Researcher: The target is an NfeD-like C-terminal domain-containing protein from Gammaproteobacteria, possibly a single domain of it, and the binder is a nanobody. How does the starting design sit?

Target sequence: MLFRIIELTQGNLNNNHLYLSSIIDLFPADSIGGPNESELGAQLEIHCGIAEPILTDIAGDKKIFRKRSWVGDFFQSHSLSAGNRIIIEKTGINRYHIYPVRA

Starting nanobody: QVQLVESGGGLVQAGGSLRLSCAASGIVSSIDLEAWYRQDPGKQRALVARIFDDLPDYYDDSVKGRFTISRDNAKNTVHLQMNSLKPEDTAVYYCNALDVEEEEQYWGQGTQVTVSS

This is the structural model for those sequences.
């Protein structure tokens, strides 16, 4: 299955983080880097609808996207709050679309 | 269960047009998302266009202005109008549907599009 659904928590919103541990099997193993920027994994192309696509790997210690500055903008641009759901979808080689479940 | 059947593929000269159709049958009432993907030989499927409800939601940059995704709700059918075709558009095209509530994904069998120079 090429998509996953995450239900957002207040912790996600407060910290501007997406926690990938429960859905890590959606991503290529080589995209999981080490804990530091000196150990980058393969770059993923993230399309979240707010700007140019983001290029990032996954930080292996916390299982989050290493680049995080866009996450807050994504939450704000879609007016997301705790309990809302988002879709993370594999849409091509190393390409992912992230977008809200619409009511 | 949902079944998807593509039609409308074929051989066409560069600059020509094709209209792909994806007919859905079965329990379709919870399907909100449909898409067209393409697959080149030896490569993974890549998203071409997506429709959310009745509104086009995404077009790949390589097809913007040439391809149009639309839905005919009376027939439970999604279309991809492909204009100004280029040899680079040659691929197998797959219809895809997501059922968000049931967390299910459905694929058609694929339809070949071949654009000759």
């Amino acid at each position: 299955m090429l998509f996953r659904i995450i239900e957002l928590t207040q912790g996600n919103l407060n910290n501007n983080h997406l926690y990938l541990s429960s859905i890590i099997d959606l991503f290529p193993a080589d995209s999981i880097g080490g804990p530091n920027e000196s150990e980058l994994g393969a770059q993923l192309e993230i399309h979240c609808g707010i700007a140019e696509p983001i290029l990032t790997d996954i930080a292996g210690d916390k299982k989050i996207f290493r680049k995080r500055s866009w996450v807050g903008d994504f939450f704000q641009s879609h007016s997301l709050s705790a309990g809302n759901r988002i879709i993370i979808e594999k849409t091509g080689i190393n390409r992912y679309h992230i977008y809200p479940v619409r009511a | 269960q949902v079944q998807l059947v593509e039609s409308g593929g074929g051989l066409v000269q560069a600059g020509g047009s094709l209209r792909l159709s994806c007919a859905a049958s079965g329990i379709v009432s919870s399907i909100d998302l449909e898409a067209w993907y393409r697959q080149d030989p030896g490569k993974q499927r890549a998203l071409v266009a997506r429709i959310f409800d009745d509104l086009p939601d995404y077009y790949d940059d390589s097809v913007k202005g040439r391809f149009t995704i639309s839905r005919d709700n009376a027939k439970n059918t999604v279309h991809l109008q492909m204009n100004s075709l280029k040899p680079e558009d040659t691929a197998v095209y797959y219809c895809n549907a997501l059922d968000v509530e049931e967390e299910e994904q459905y694929w058609g069998q694929g339809t070949q599009v071949t654009v000759s120079s």

Modeller: It lies across the target's strands. With each chain numbered sequentially, framework L47 hydrogen-bonds backbone to backbone with target T91, CDR2 reaches target E89, H97, Y99 and R102, and CDR3 covers target F3 and I5. All structures and binding effects here are computed predictions, not measurements.

Researcher: The first variant is R50Q/F52Q/E104M. Binder R50 bonds to target E89 and H97, F52 rests against target Y99 and R102, and E104 grazes target M1 and F3.

Modeller: Predicted affinity is far lower. The glutamines find hydrogen bonds around target Y99 to R102, but these probably cannot replace R50's salt bridge and F52's aromatic surface.

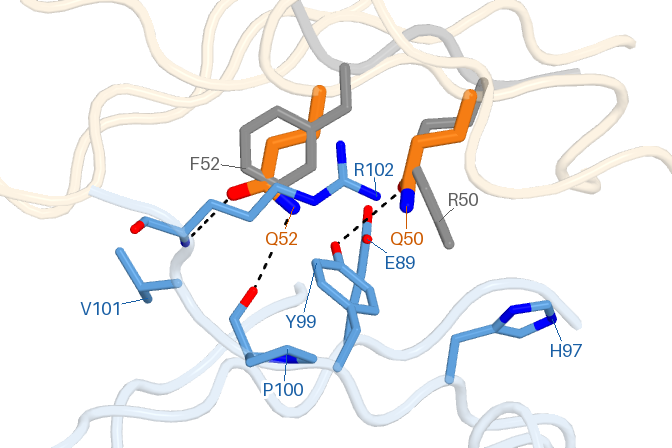
R50Q and F52Q near target E89, H97, Y99 and R102, with old side chains gray, new ones orange and target residues blue. Here and below, any dashes link polar atoms that lie close in one sampled model; the text follows the consensus of the predictions, so the two can differ.

Researcher: What about Y58N/Q105L? Binder Y58 leans on target H97, while Q105 contacts target F3 and hydrogen-bonds to the target's L2 backbone.

Modeller: The modelled interface deteriorates sharply. No reliable placement emerges, so neither substitution can be singled out.

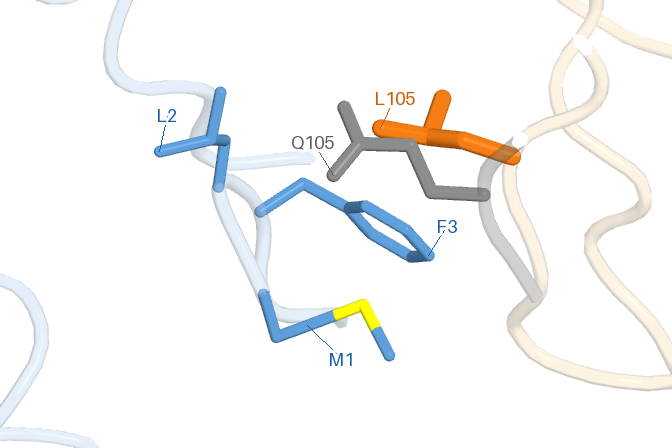
Q105L beside target M1, L2 and F3.

Researcher: And F52L/V100D? Binder F52 meets target Y99 and R102, and V100 touches target V101.

Modeller: Predicted affinity is much lower, and the binding position becomes uncertain. Losing a ring and putting charge beside a hydrophobic patch could both cost.

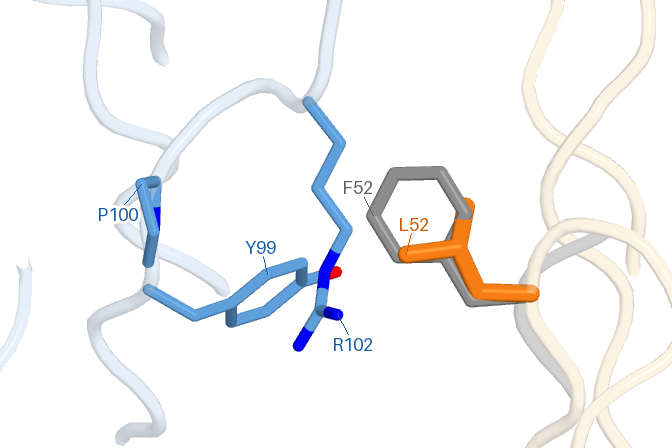
F52L, overlaid on the earlier pose, with target Y99, P100 and R102.

Researcher: Next is D32Y/E104R. Binder D32 has no lasting contact, and E104 only brushes target M1 and F3.

Modeller: The modelled interface improves, making this the running best. Y32 lies against target I87 and R102 and hydrogen-bonds to the latter's backbone, although binder R50 loses its salt bridge. R104 stays peripheral, so tyrosine is the likelier contributor, though it is not isolated here.

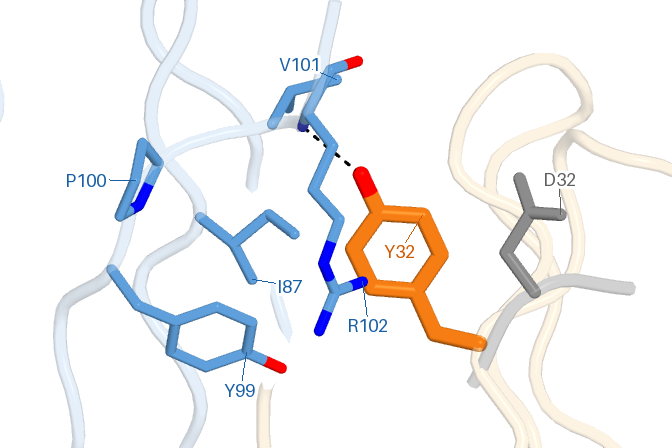
D32Y among target I87, Y99, V101 and R102.

Researcher: From there, Y32I/V100L? Binder Y32 has those new contacts, and V100 now touches target I87.

Modeller: Predicted affinity is lower. L100 reaches more of the target's hydrophobic patch, but I32 disengages and binder E101 loses its salt bridge to target R85. The added packing apparently does not compensate.

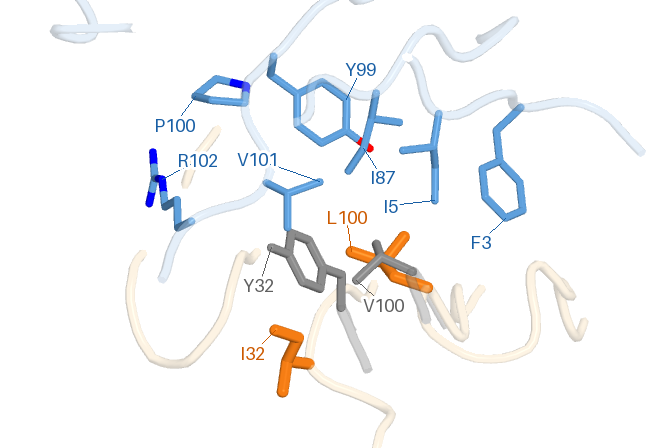
Y32I and V100L with target F3, I5, I87 and R102.

Researcher: What does L98K do alone? Binder L98 sits against target F3.

Modeller: The modelled interface deteriorates. K98 keeps that contact and adds a salt bridge to target E89, so the contacts do not explain it. Perhaps stripping water from the charge costs too much in this setting.

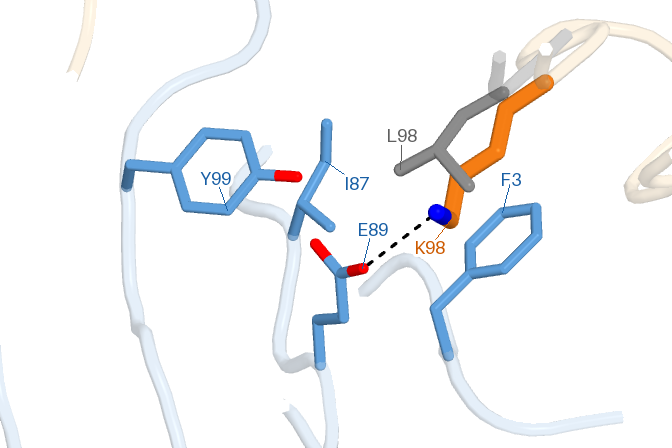
L98K near target F3 and E89.

Researcher: And S30N/L98K/Q105M? Binder S30 has no regular partner, L98 and Q105 touch target F3, and Q105 bonds to the target's L2 backbone.

Modeller: This gives lower predicted affinity than the running best. K98 pairs with target E89 and M105 covers target M1 to F3, but Q105's hydrogen bond goes. Binder Y32 also loses its backbone bond and target I87, which may matter.

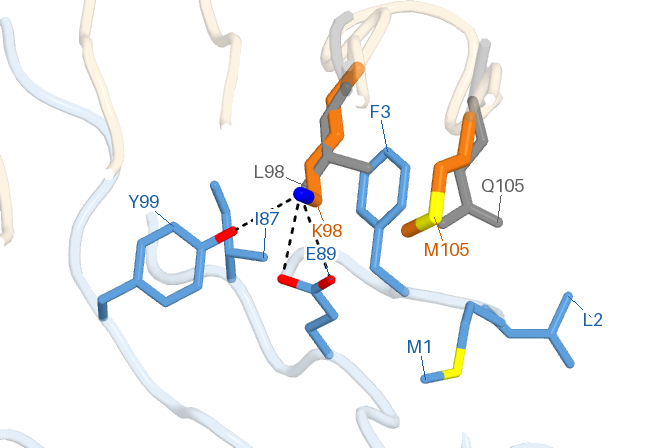
L98K and Q105M with target M1, L2, F3 and E89.

Researcher: Consider L98Y/V100P/R104Y. Binder L98 contacts target F3, V100 contacts target I87, and R104 skims target M1 and F3.

Modeller: The modelled interface deteriorates severely, leaving no dependable pose. Proline's backbone constraint or the added bulk might disturb CDR3.

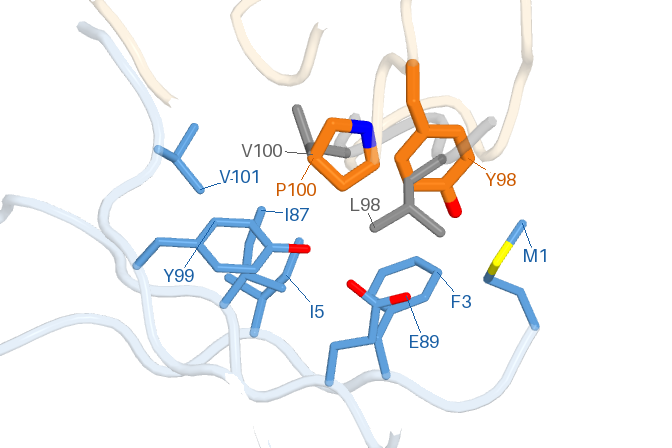
L98Y and V100P near target F3, I5 and I87.

Researcher: How about E34D/Q105W? Binder E34 forms a salt bridge with target R102, and Q105 lies by target L2 and F3.

Modeller: Predicted affinity is far lower, and the nanobody cannot be placed with confidence. Aspartate may be too short, or tryptophan too large.

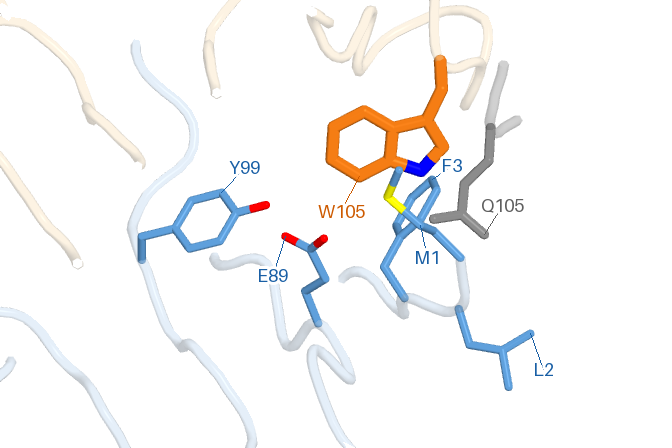
Q105W beside target M1, L2 and F3.

Researcher: Then D54F, at a binder position with no stable target contact?

Modeller: The modelled interface improves, and this becomes the running best. F54 makes no steady contact either, but binder R50 regains its salt bridge to target E89 and D53 meets target R102. The effect looks indirect, perhaps through the shape of CDR2.

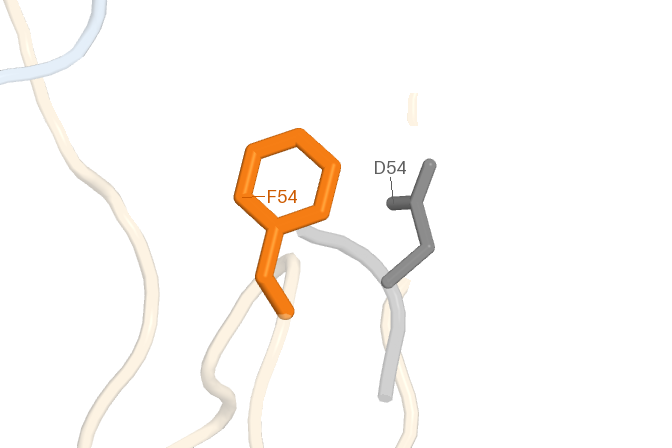
D54F, with the old binder overlaid on the new pose and no target residue near enough to draw.

Researcher: What of L55I/Q105M? Binder L55 touches target G49 and H78, while Q105 spans target M1 to F3 and keeps its backbone bond.

Modeller: Predicted affinity ends up lower. M105 extends to target E89, but I55 loses contact and binder D53 loses a salt bridge to target R102. Isoleucine's branching may suit this loop poorly.

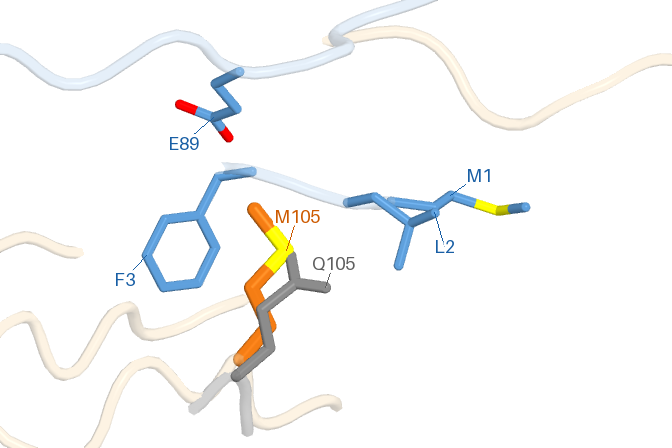
Q105M with target L2, F3 and E89.

Researcher: Now L33G/L98K/Q105M. Binder L33 has no persistent contact at this stage, L98 touches target F3, and Q105 spans target M1 to F3.

Modeller: Predicted affinity is higher, so all three enter the running best. K98 pairs with target E89 and now hydrogen-bonds to target Y99, while M105 lies over target L2, F3 and E89. Binder Y32 gains target Y99 and V101, and its backbone bond moves to target P100. Glycine may let CDR1 settle differently, but F54 is also new since the earlier L98K variants, so credit remains uncertain.

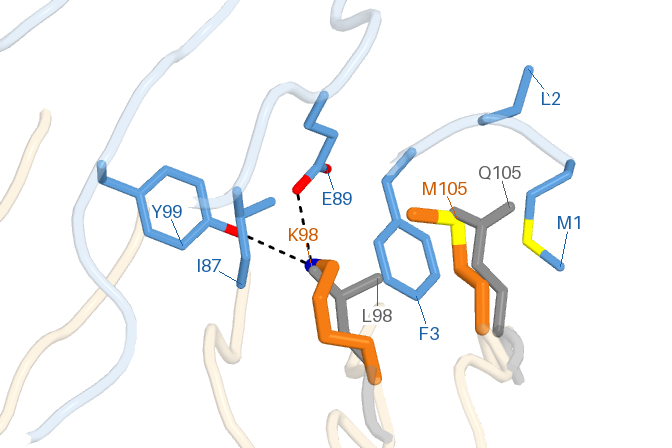
L98K and Q105M among target L2, F3, E89 and Y99.

Researcher: What happens with D53W? Binder D53 forms a salt bridge with target R102.

Modeller: The modelled interface deteriorates. W53 finds no lasting partner, and binder R50 loses its hydrogen bonds to target H97 and Y99. Bulk seems a poor trade for a charge pair.

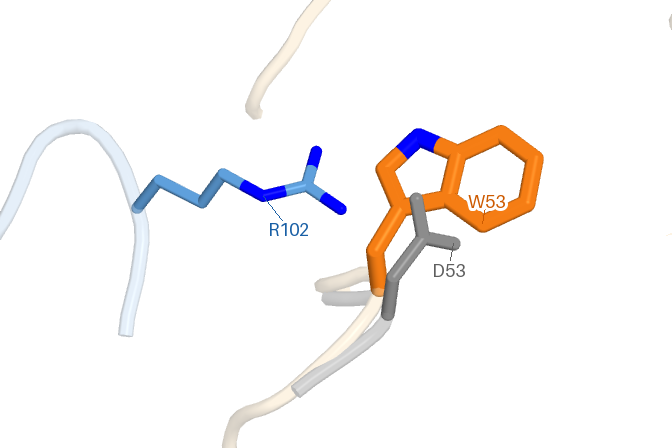
D53W near target R102.

Researcher: And K98V/R104F? Binder K98 engages target F3, E89 and Y99, while R104 just grazes target F3.

Modeller: Much lower affinity is predicted. V98 keeps only target F3, F104 remains marginal, and binder R50 leaves target H97. Lysine's polar bonds probably matter in this background.

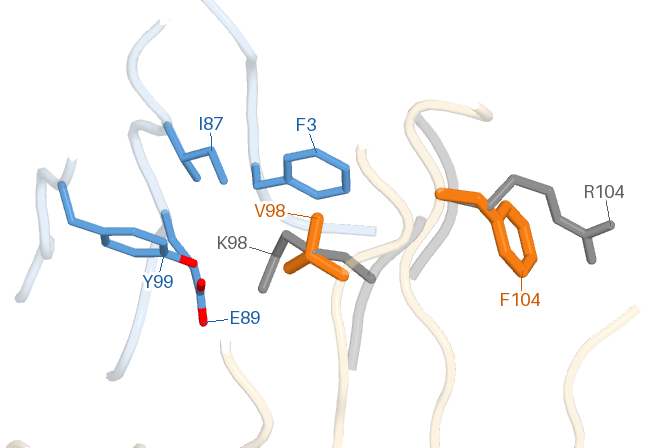
K98V and R104F with target F3, E89 and Y99.

Researcher: What about Y32G? Binder Y32 contacts target I87, Y99, V101 and R102, and bonds to the target's P100 backbone.

Modeller: The modelled interface deteriorates greatly. The nanobody shifts, binder L47 loses its backbone bond to target T91, and binder R71 nears the like-charged target R102. This single substitution suggests that tyrosine anchors the pose.

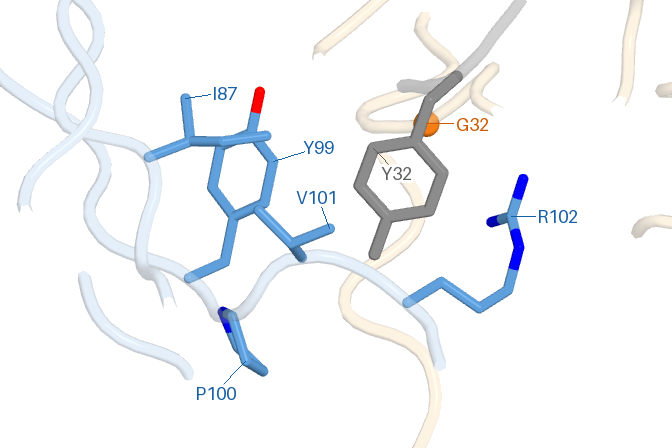
Y32G with target I87, Y99, P100, V101 and R102.

Researcher: And R50H? Binder R50 pairs with target E89 and hydrogen-bonds to target H97 and Y99.

Modeller: Predicted affinity is far lower. H50 hydrogen-bonds to target E89 but reaches neither ring. Shorter and mostly neutral, histidine probably cannot link all three as arginine does.

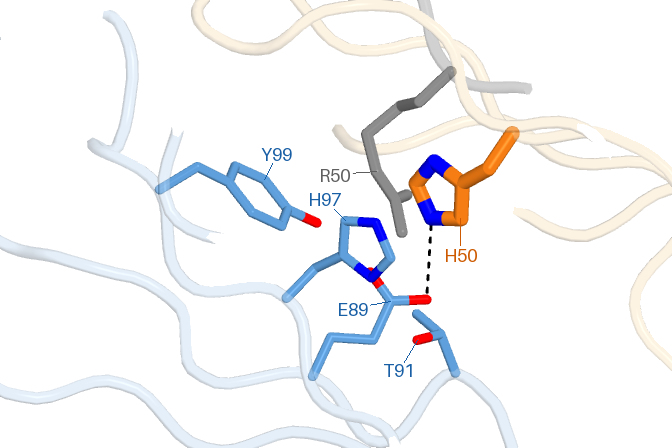
R50H near target E89, H97 and Y99.

Researcher: Consider Y32F/F52Y/R104S. Binder Y32 bonds to the target's P100 backbone, F52 rests on target H97 and Y99, and R104 brushes target F3.

Modeller: The modelled interface deteriorates markedly. F32 keeps tyrosine's packing without its hydrogen bond, and both Y52 and binder R50 lose target H97. Removing one hydroxyl and adding another could each contribute, as could S104.

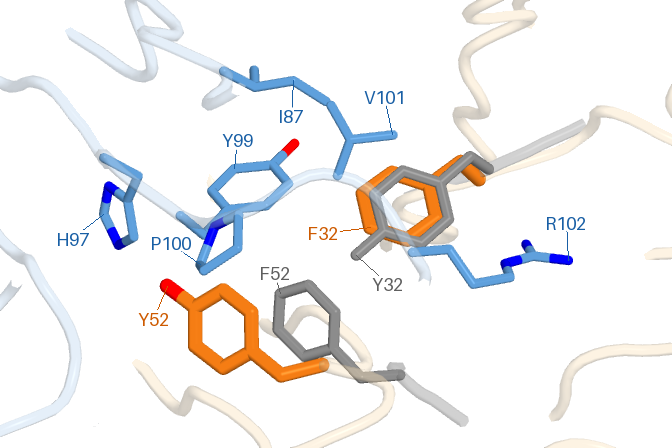
Y32F and F52Y with target H97, Y99 and P100.

Researcher: What about E101P/R104Y? Binder E101 pairs with target R85, and R104 skims target F3.

Modeller: Predicted affinity is much lower. P101 loses the salt bridge and may distort CDR3, while Y104 adds no real contact.

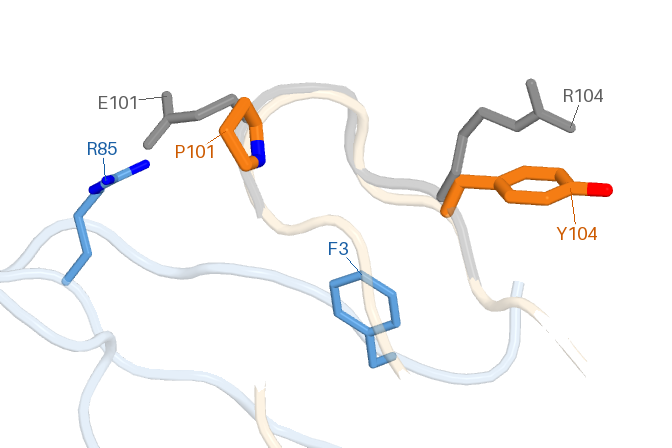
E101P and R104Y near target F3 and R85.

Researcher: Which design is best overall?

Modeller: The one carrying D32Y/L33G/D54F/L98K/E104R/Q105M. Its modelled interface is confident, and its predicted affinity is far higher than the starting design's.

Final nanobody: QVQLVESGGGLVQAGGSLRLSCAASGIVSSIYGEAWYRQDPGKQRALVARIFDFLPDYYDDSVKGRFTISRDNAKNTVHLQMNSLKPEDTAVYYCNAKDVEEERMYWGQGTQVTVSS

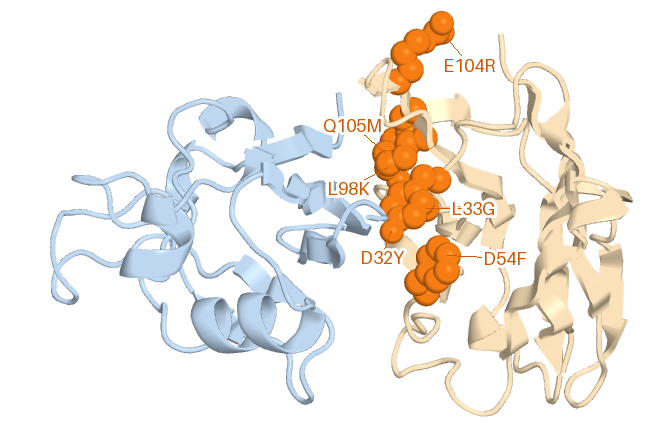
The final complex, with the target pale blue, the binder pale orange and the side chains that differ from the start as orange spheres.

Researcher: So what does this target want from a binder?

Modeller: The predictions most clearly favor tyrosine at binder position 32, against target I87 and Y99 to R102, and arginine at 50, linking target E89, H97 and Y99. The best model also has aromatic F52 and Y58 around target H97, with acidic D53, D60 and E101 facing target R102, R95 and R85 respectively. Binder V100 and M105 cover the target's hydrophobic patch around F3 and I5, while L47 holds the backbone of target T91.

F54 seems to help indirectly. K98 and M105 are favored only as a set with G33 and F54, and R104's own role is unresolved. The predictions argue against shrinking binder residues 32 or 50, replacing the acid at 53 with bulk and, less certainly, putting proline in CDR3. They also warn against assuming that an added contact helps when its neighbors may lose theirs.